Researcher: The target is an RCK N-terminal domain-containing protein from Bacteroidota.

Target sequence: MKKFEILLVVKSTAPVIEKLKNHNNINIHLANDEEQAIDQMSARNIDIIVYEGSADFSLRNKLKSLKTILRPDAEIVEYDERNLNALPDDLKMAMEKINSKYDGMPKFFEGPELD

Starting nanobody: QVQLQESGGGLVQAGGSLRLSCAASGRTSSLEQVGWFRQAPGKEREFVAAVILKIGNTYYADSVKGRFTISRDNAKNTVFLQMNSLKPEDTAVYYCAGIRAVDFEFLAEDYDYWGKGTQVTVSS

Co-folded model of the target and the binder:
């Protein structure tokens, strides 16, 4: 079963997760802080890291560093709690960006997708 | 690795109530979401309700919205389904299921862990 693995870093919010309901093909993994984010990124192949753009500078810098160290191919999507309606489209753009990376890579000649 | 056990099923008259429990044991820290599914004779297993364990958000199938309430007690690793205003159409085997991610498709094939089910029968 292939889905995008999304790390959603949230402190206490229900509204942001509700904006993700309309996406098929996603698995969401929650983290409340840096330690949980490390645990999730270490345990899973995270494709997209989602967090609030106005979050504390220290946390945001740590998340960017963790992405670089643990999941360098992941995309970052920052959201604004005051404009959550933009998040579904921003997430779709991140997914398209990830897919275009695979589309631009050579495959083995006309063969089926490898196991 | 995670075991789920339902309890609380039984026979009840239409308009009545039942409370189902789902106790989780094993490596429960890997669970992100628990849901209830049900299967009536001759039908496919259908989604009933789900809860995101870390944040408490709840989701319901349209057919049960307003009548059923899902809740959690994380300290006891238990999820509940309070079923009120029961109808004969609610008669089914009810299954507790767990998944290691938050997922909004609510498709039975996506859930990793399943209980054995508990029968709920609503007589007219």
């Amino acid at each position: 079963m292939k889905k995008f693995e999304i790390l959603l870093v949230v402190k206490s919010t229900a509204p942001v997760i509700e904006k993700l309901k309309n996406h098929n093909n996603i698995n969401i993994h929650l983290a409340n802080d840096e330690e949980q984010a490390i645990d999730q990124m270490s345990a899973r192949n995270i494709d997209i890291i989602v967090y609030e753009g106005s979050a504390d500078f220290s946390l945001r810098n740590k998340l960017k560093s963790l992405k670089t160290i643990l999941r360098p191919d992941a995309e970052i999507v920052e959201y604004d709690e005051r404009n959550l309606n933009a998040l579904p489209d921003d997430l779709k753009m991140a997914m398209e960006k990830i897919n275009s990376k695979y589309d631009g890579m050579p495959k083995f000649f006309e063969g089926p997708e490898l196991d | 690795q995670v075991q789920l056990q339902e309890s609380g099923g039984g026979l009840v008259q239409a308009g009545g109530s039942l409370r189902l429990s789902c106790a989780a044991s094993g490596r429960t820290s890997s669970l992100e979401q628990v849901g209830w599914f049900r299967q009536a004779p001759g039908k496919e297993r259908e989604f009933v309700a789900a809860v995101i364990l870390k944040i408490g958000n709840t989701y319901y199938a349209d057919s049960v919205k307003g009548r059923f309430t899902i809740s959690r007690d994380n300290a006891k690793n238990t999820v509940f389904l309070q079923m009120n205003s029961l109808k004969p159409e609610d008669t089914a085997v009810y299954y507790c299921a767990g998944i290691r991610a938050v997922d909004f498709e609510f498709l039975a094939e996506d859930y990793d862990y399943w209980g054995k089910g508990t029968q709920v029968t609503v007589s007219s």

Modeller: Every structure and binding outcome here comes from computed models of the complex, not from measurement.

Researcher: Numbering each chain sequentially, what does V102→M + F104→E in the binder's CDR3 do?

Modeller: It is predicted to impair binding severely. Originally, V102 rests against target I17, I28 and L30 and pairs its backbone with I28, while F104 lies against target I17, L20 and K21. The variant has no reliable pose. Putting a charge on this largely hydrophobic patch is a plausible cause, though the two substitutions aren't separated.

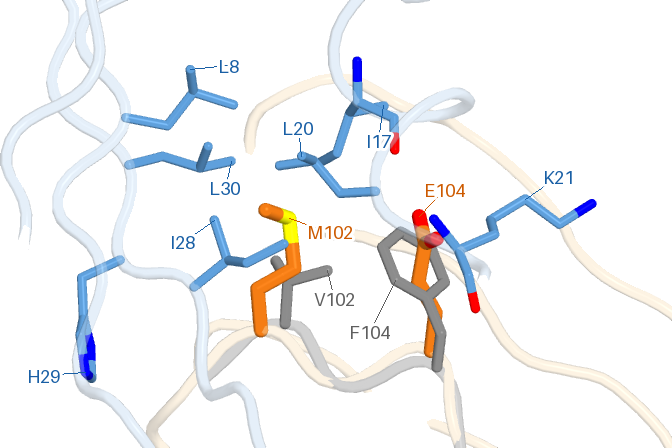
V102→M + F104→E overlaid on the earlier pose near target I17, L20, I28 and L30, with old side chains gray, new ones orange and target residues blue. Each close-up shows one of several predicted models, with close polar atoms joined by dashes; some don't hold up in repeat predictions, and the text doesn't count them.

Researcher: What about E32→A + Y59→G, in CDR1 and CDR2?

Modeller: This pair is predicted to improve binding and becomes the baseline. Binder position 32 trades a hydrogen bond to target Q40 for packing against L30. G59 gives up tyrosine's contacts with target E18 and K21. The pose shifts: binder R27 gains a salt bridge to target E35, and binder S29 hydrogen-bonds to target N32, while some other contacts disappear. Neither substitution can take the credit alone.

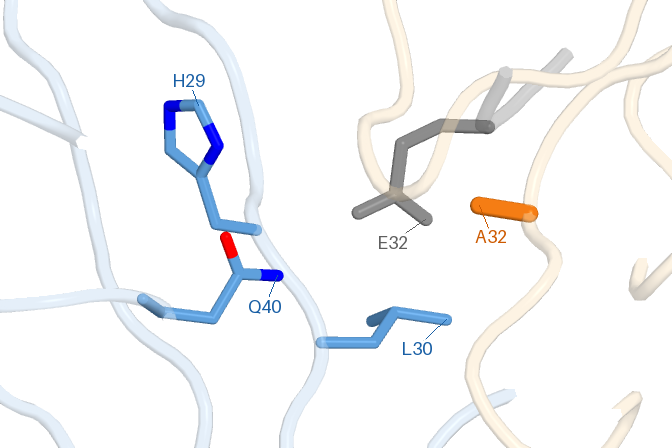
E32→A with target H29, L30 and Q40.

Researcher: How does A101→V + D103→I in CDR3 fare?

Modeller: It is predicted to destabilize the complex greatly. In the baseline, A101 touches target H29 and D103 forms a salt bridge with target K3. The variant cannot be placed confidently. Branched side chains may crowd this stretch, and isoleucine offers no polar replacement for the bridge.

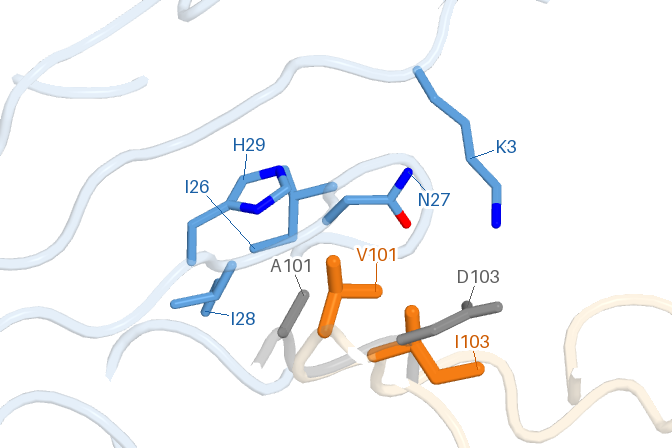
A101→V + D103→I with target K3, N27 and H29.

Researcher: And N57→S + D103→N, in CDR2 and CDR3?

Modeller: Binding is predicted to improve, so both are carried forward. N57 only grazes target K21, and S57 has no lasting contact. Neutral N103 exchanges the bridge to target K3 for a hydrogen bond to N27, suggesting that this charge is dispensable. The pose shifts again: binder R27 and S29 lose their recent bonds, binder K54 hydrogen-bonds to target T13 and N32, and binder I55 settles against T13. The benefit could come from either substitution.

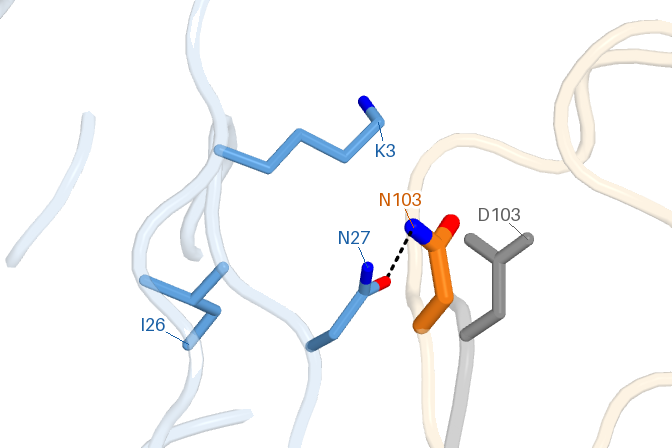
D103→N with target K3, I26 and N27.

Researcher: What does D110→S do in CDR3?

Modeller: This step is predicted to impair binding, so D110 stays. The aspartate forms a salt bridge with target K3, which serine hardly reaches. Losing that charge pair is the likely cost.

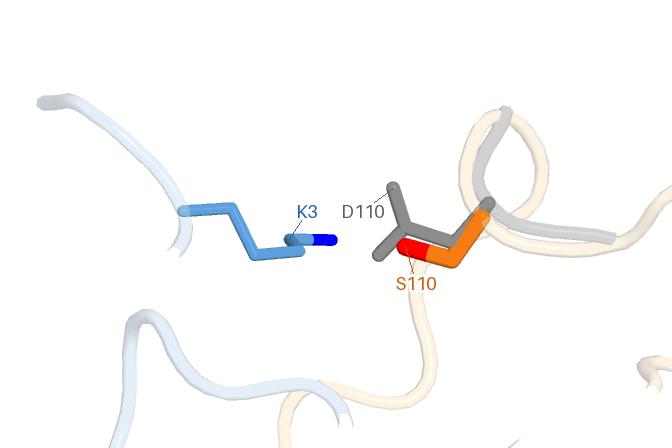
D110→S with target K3.

Researcher: And K54→R in CDR2?

Modeller: Predicted binding is essentially unchanged, and the baseline keeps lysine. Arginine retains the packing against target L30 and the hydrogen bond to N32, but loses contact with T13. Either long, basic side chain appears to serve.

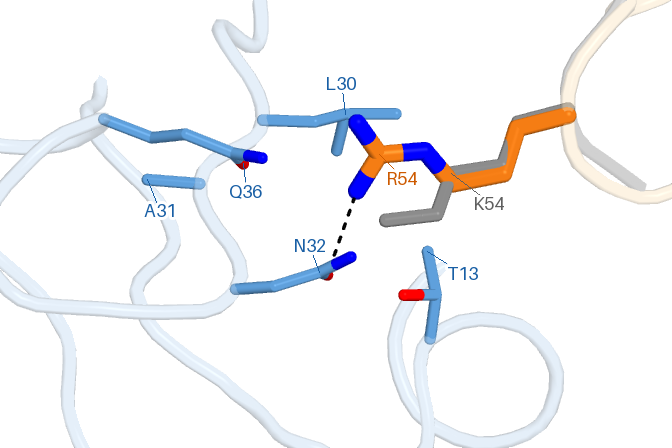
K54→R with target T13, L30 and N32.

Researcher: What about its neighbor, I55→M?

Modeller: That is predicted to destabilize the complex. Both side chains lie against target T13, A14 and I17, but binder K54 loses its hydrogen bond to T13. The stiffer, branched isoleucine may hold the loop against this helix better than flexible methionine.

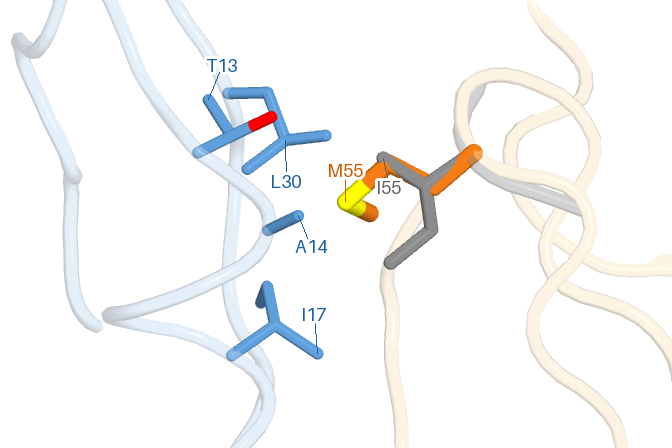
I55→M with target T13, A14 and I17.

Researcher: How does G59→F in CDR2 turn out?

Modeller: It is predicted to stabilize the complex and joins the baseline. Glycine makes no persistent contact, whereas phenylalanine leans on target K21. Lysine has a long hydrocarbon stem beneath its charge, and covering that with a ring may explain the gain.

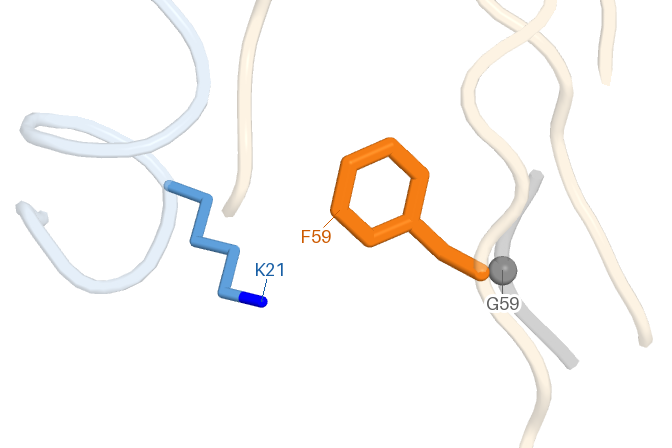
G59→F with target K21.

Researcher: What happens with F104→L + E105→P in CDR3?

Modeller: Together they are predicted to impair binding sharply. F104 nestles among target I17, L20, K21, I26 and I28. E105 forms a salt bridge with target K3, touches N24 and hydrogen-bonds to the N25 backbone. No dependable pose emerges for the variant. Leucine may underfill the ring's site, while proline removes the charge and may distort the loop.

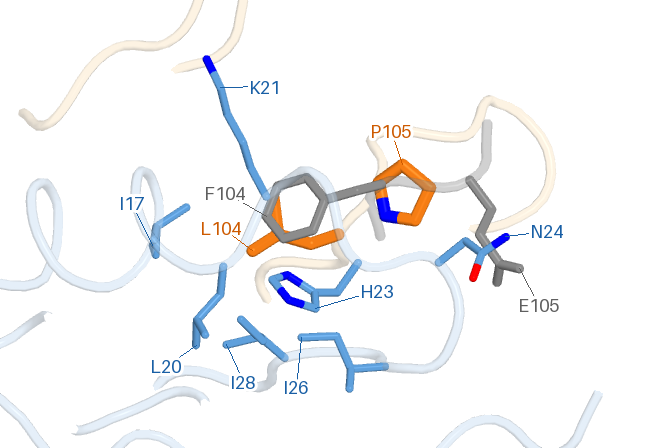
F104→L + E105→P with target I17, L20, K21 and N24.

Researcher: And I52→L + E105→D, in CDR2 and CDR3?

Modeller: The complex is predicted to be about as stable as before, so the baseline stands. Either residue at binder position 52 merely brushes target I17. D105 preserves glutamate's contacts with target K3, N24 and N25, so a shorter acid seems adequate. Binder K54 loses its bond to target N32, and binder F104 its contact with target I28, at no evident net cost.

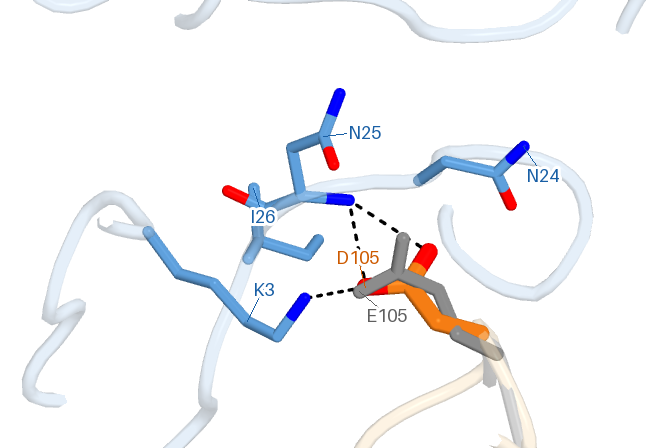
E105→D with target K3, N24 and N25.

Researcher: What about F59→E + F104→I?

Modeller: The prediction is a strongly destabilized complex. The binder loses both the ring against target K21 and the ring in the hydrophobic site around target L20, and its pose becomes uncertain. Glutamate could in principle pair with K21, but nothing here shows that it does. The damage can't be divided between the substitutions.

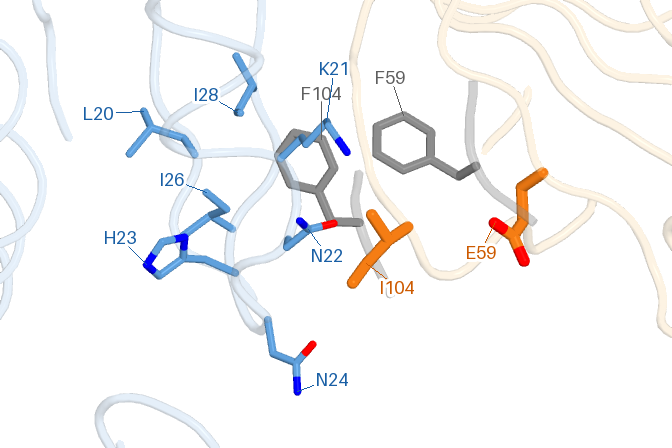
F59→E + F104→I with target L20, K21, I26 and I28.

Researcher: And V102→E + F104→D?

Modeller: This step is predicted to impair binding drastically. Baseline V102 shares a backbone hydrogen bond with target I28, beside the patch that binder F104 covers. The variant finds no convincing placement, perhaps because two acids would have to shed water against nonpolar surface.

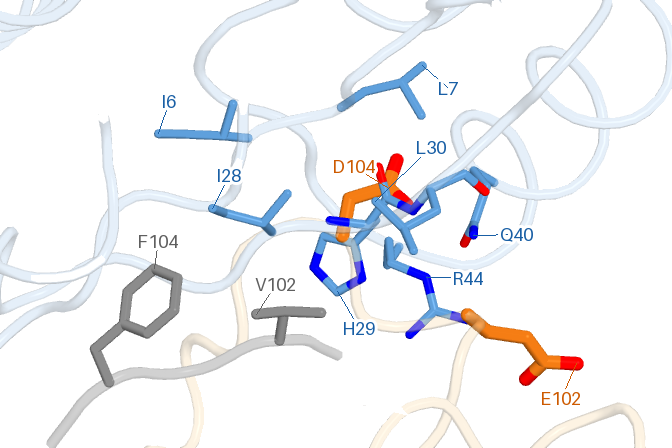
V102→E + F104→D overlaid on the earlier pose, with target I28, H29 and L30.

Researcher: What does V102→D do alone?

Modeller: It is predicted to destabilize the complex severely, even with binder F104 intact. Again there is no trustworthy pose. Valine's bond to target I28 uses only backbone atoms, so that contact doesn't explain the result. A charged side chain is probably costly to bury beside the target strand.

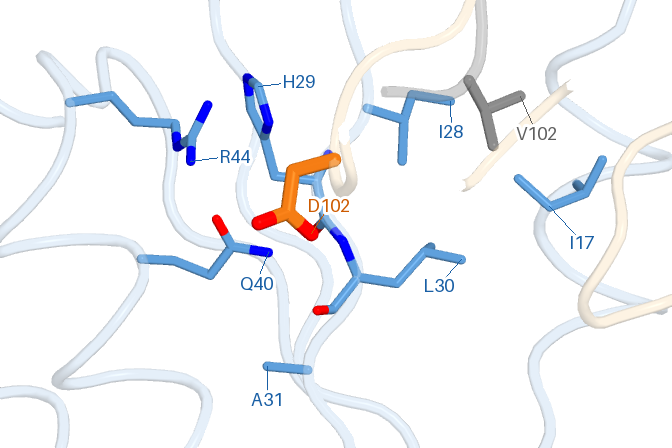
V102→D overlaid on the earlier pose, with target I17, I28 and L30.

Researcher: How about I55→N + F59→W in CDR2?

Modeller: Binding is predicted to be heavily impaired. N55 keeps contact with target A14 but loses T13 and I17. W59 reaches target I17 as well as K21, and binder I52 also closes on I17. The lost hydrophobic packing at position 55 may outweigh those additions, although tryptophan's own effect is unknown.

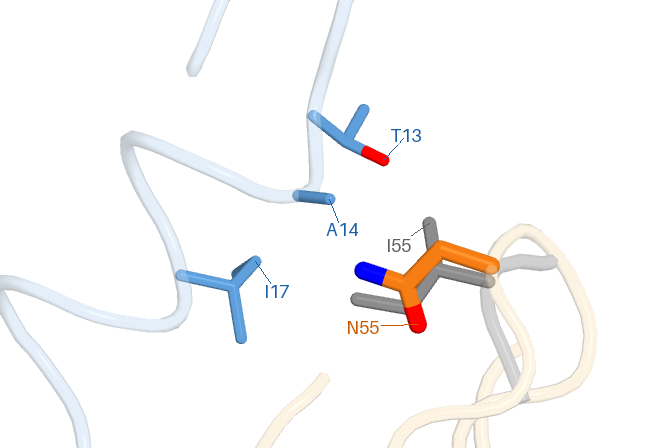
I55→N with target T13, A14 and I17.

Researcher: What does F104→Y + E105→N do in CDR3?

Modeller: This pair is predicted to impair binding severely. Y104 still lies against target L20 and K21 and hydrogen-bonds to the I17 backbone, but no longer packs against I17, I26 or I28. N105 touches target N24 and bonds to its backbone instead of N25's, and the salt bridge to target K3 is gone. Binder S57 gains a hydrogen bond to target E18. The hydroxyl may displace the ring, the lost charge may matter, or both.

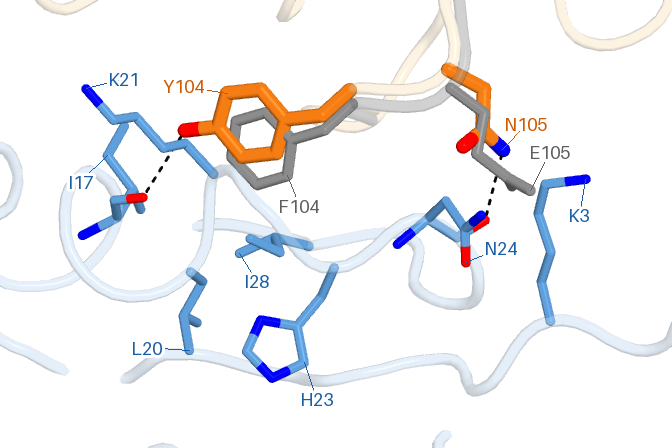
F104→Y + E105→N with target K3, I17, L20, K21 and N24.

Researcher: And I55→R in CDR2?

Modeller: Arginine is predicted to destabilize the complex greatly. It touches and hydrogen-bonds to target T13 but leaves A14 and I17, and binder K54 loses its hold on target L30 and N32. A new polar bond apparently cannot replace a compact nonpolar fit.

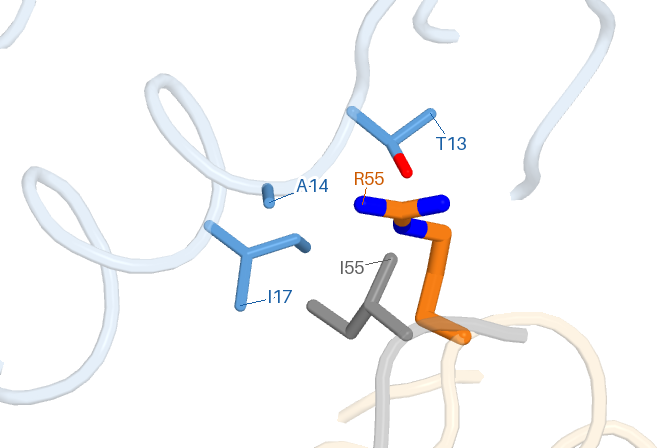
I55→R with target T13, A14 and I17.

Researcher: Which design is best overall?

Modeller: The one carrying E32→A + N57→S + Y59→F + D103→N relative to the start. It is predicted to bind far better than the starting nanobody, with a confidently modelled interface.

Final nanobody: QVQLQESGGGLVQAGGSLRLSCAASGRTSSLAQVGWFRQAPGKEREFVAAVILKIGSTFYADSVKGRFTISRDNAKNTVFLQMNSLKPEDTAVYYCAGIRAVNFEFLAEDYDYWGKGTQVTVSS

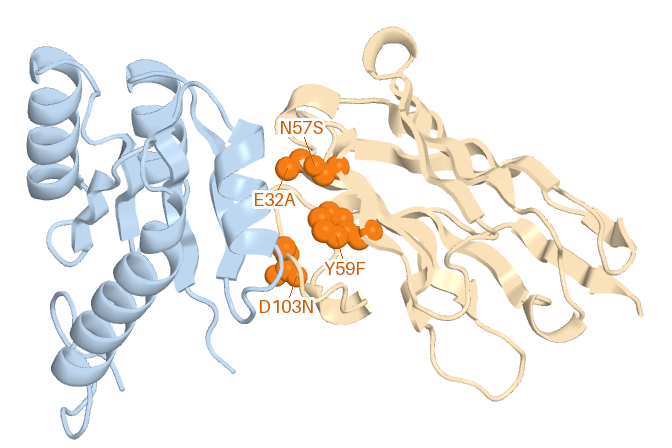
The final complex, with the target pale blue, the binder pale orange and side chains that differ from the start as orange spheres.

Researcher: What does this target want from a binder?

Modeller: The predictions favor a nonpolar center: binder F104 among target I17, L20, K21, I26 and I28, V102 pairing its backbone with target I28, branched I55 against the target helix, and a ring at 59 over target K21.

Around that center, they favor acids at binder positions 105 and 110 facing target K3, and lysine or arginine at 54 beside target L30 and N32. The best design also has small A101 and polar N103 against target N27, though neither is tested alone.

They disfavor an acid at binder position 102, methionine or a polar side chain at 55, and losing the charge at 110. Every replacement of F104 fares far worse, even tyrosine, although each comes with a second substitution.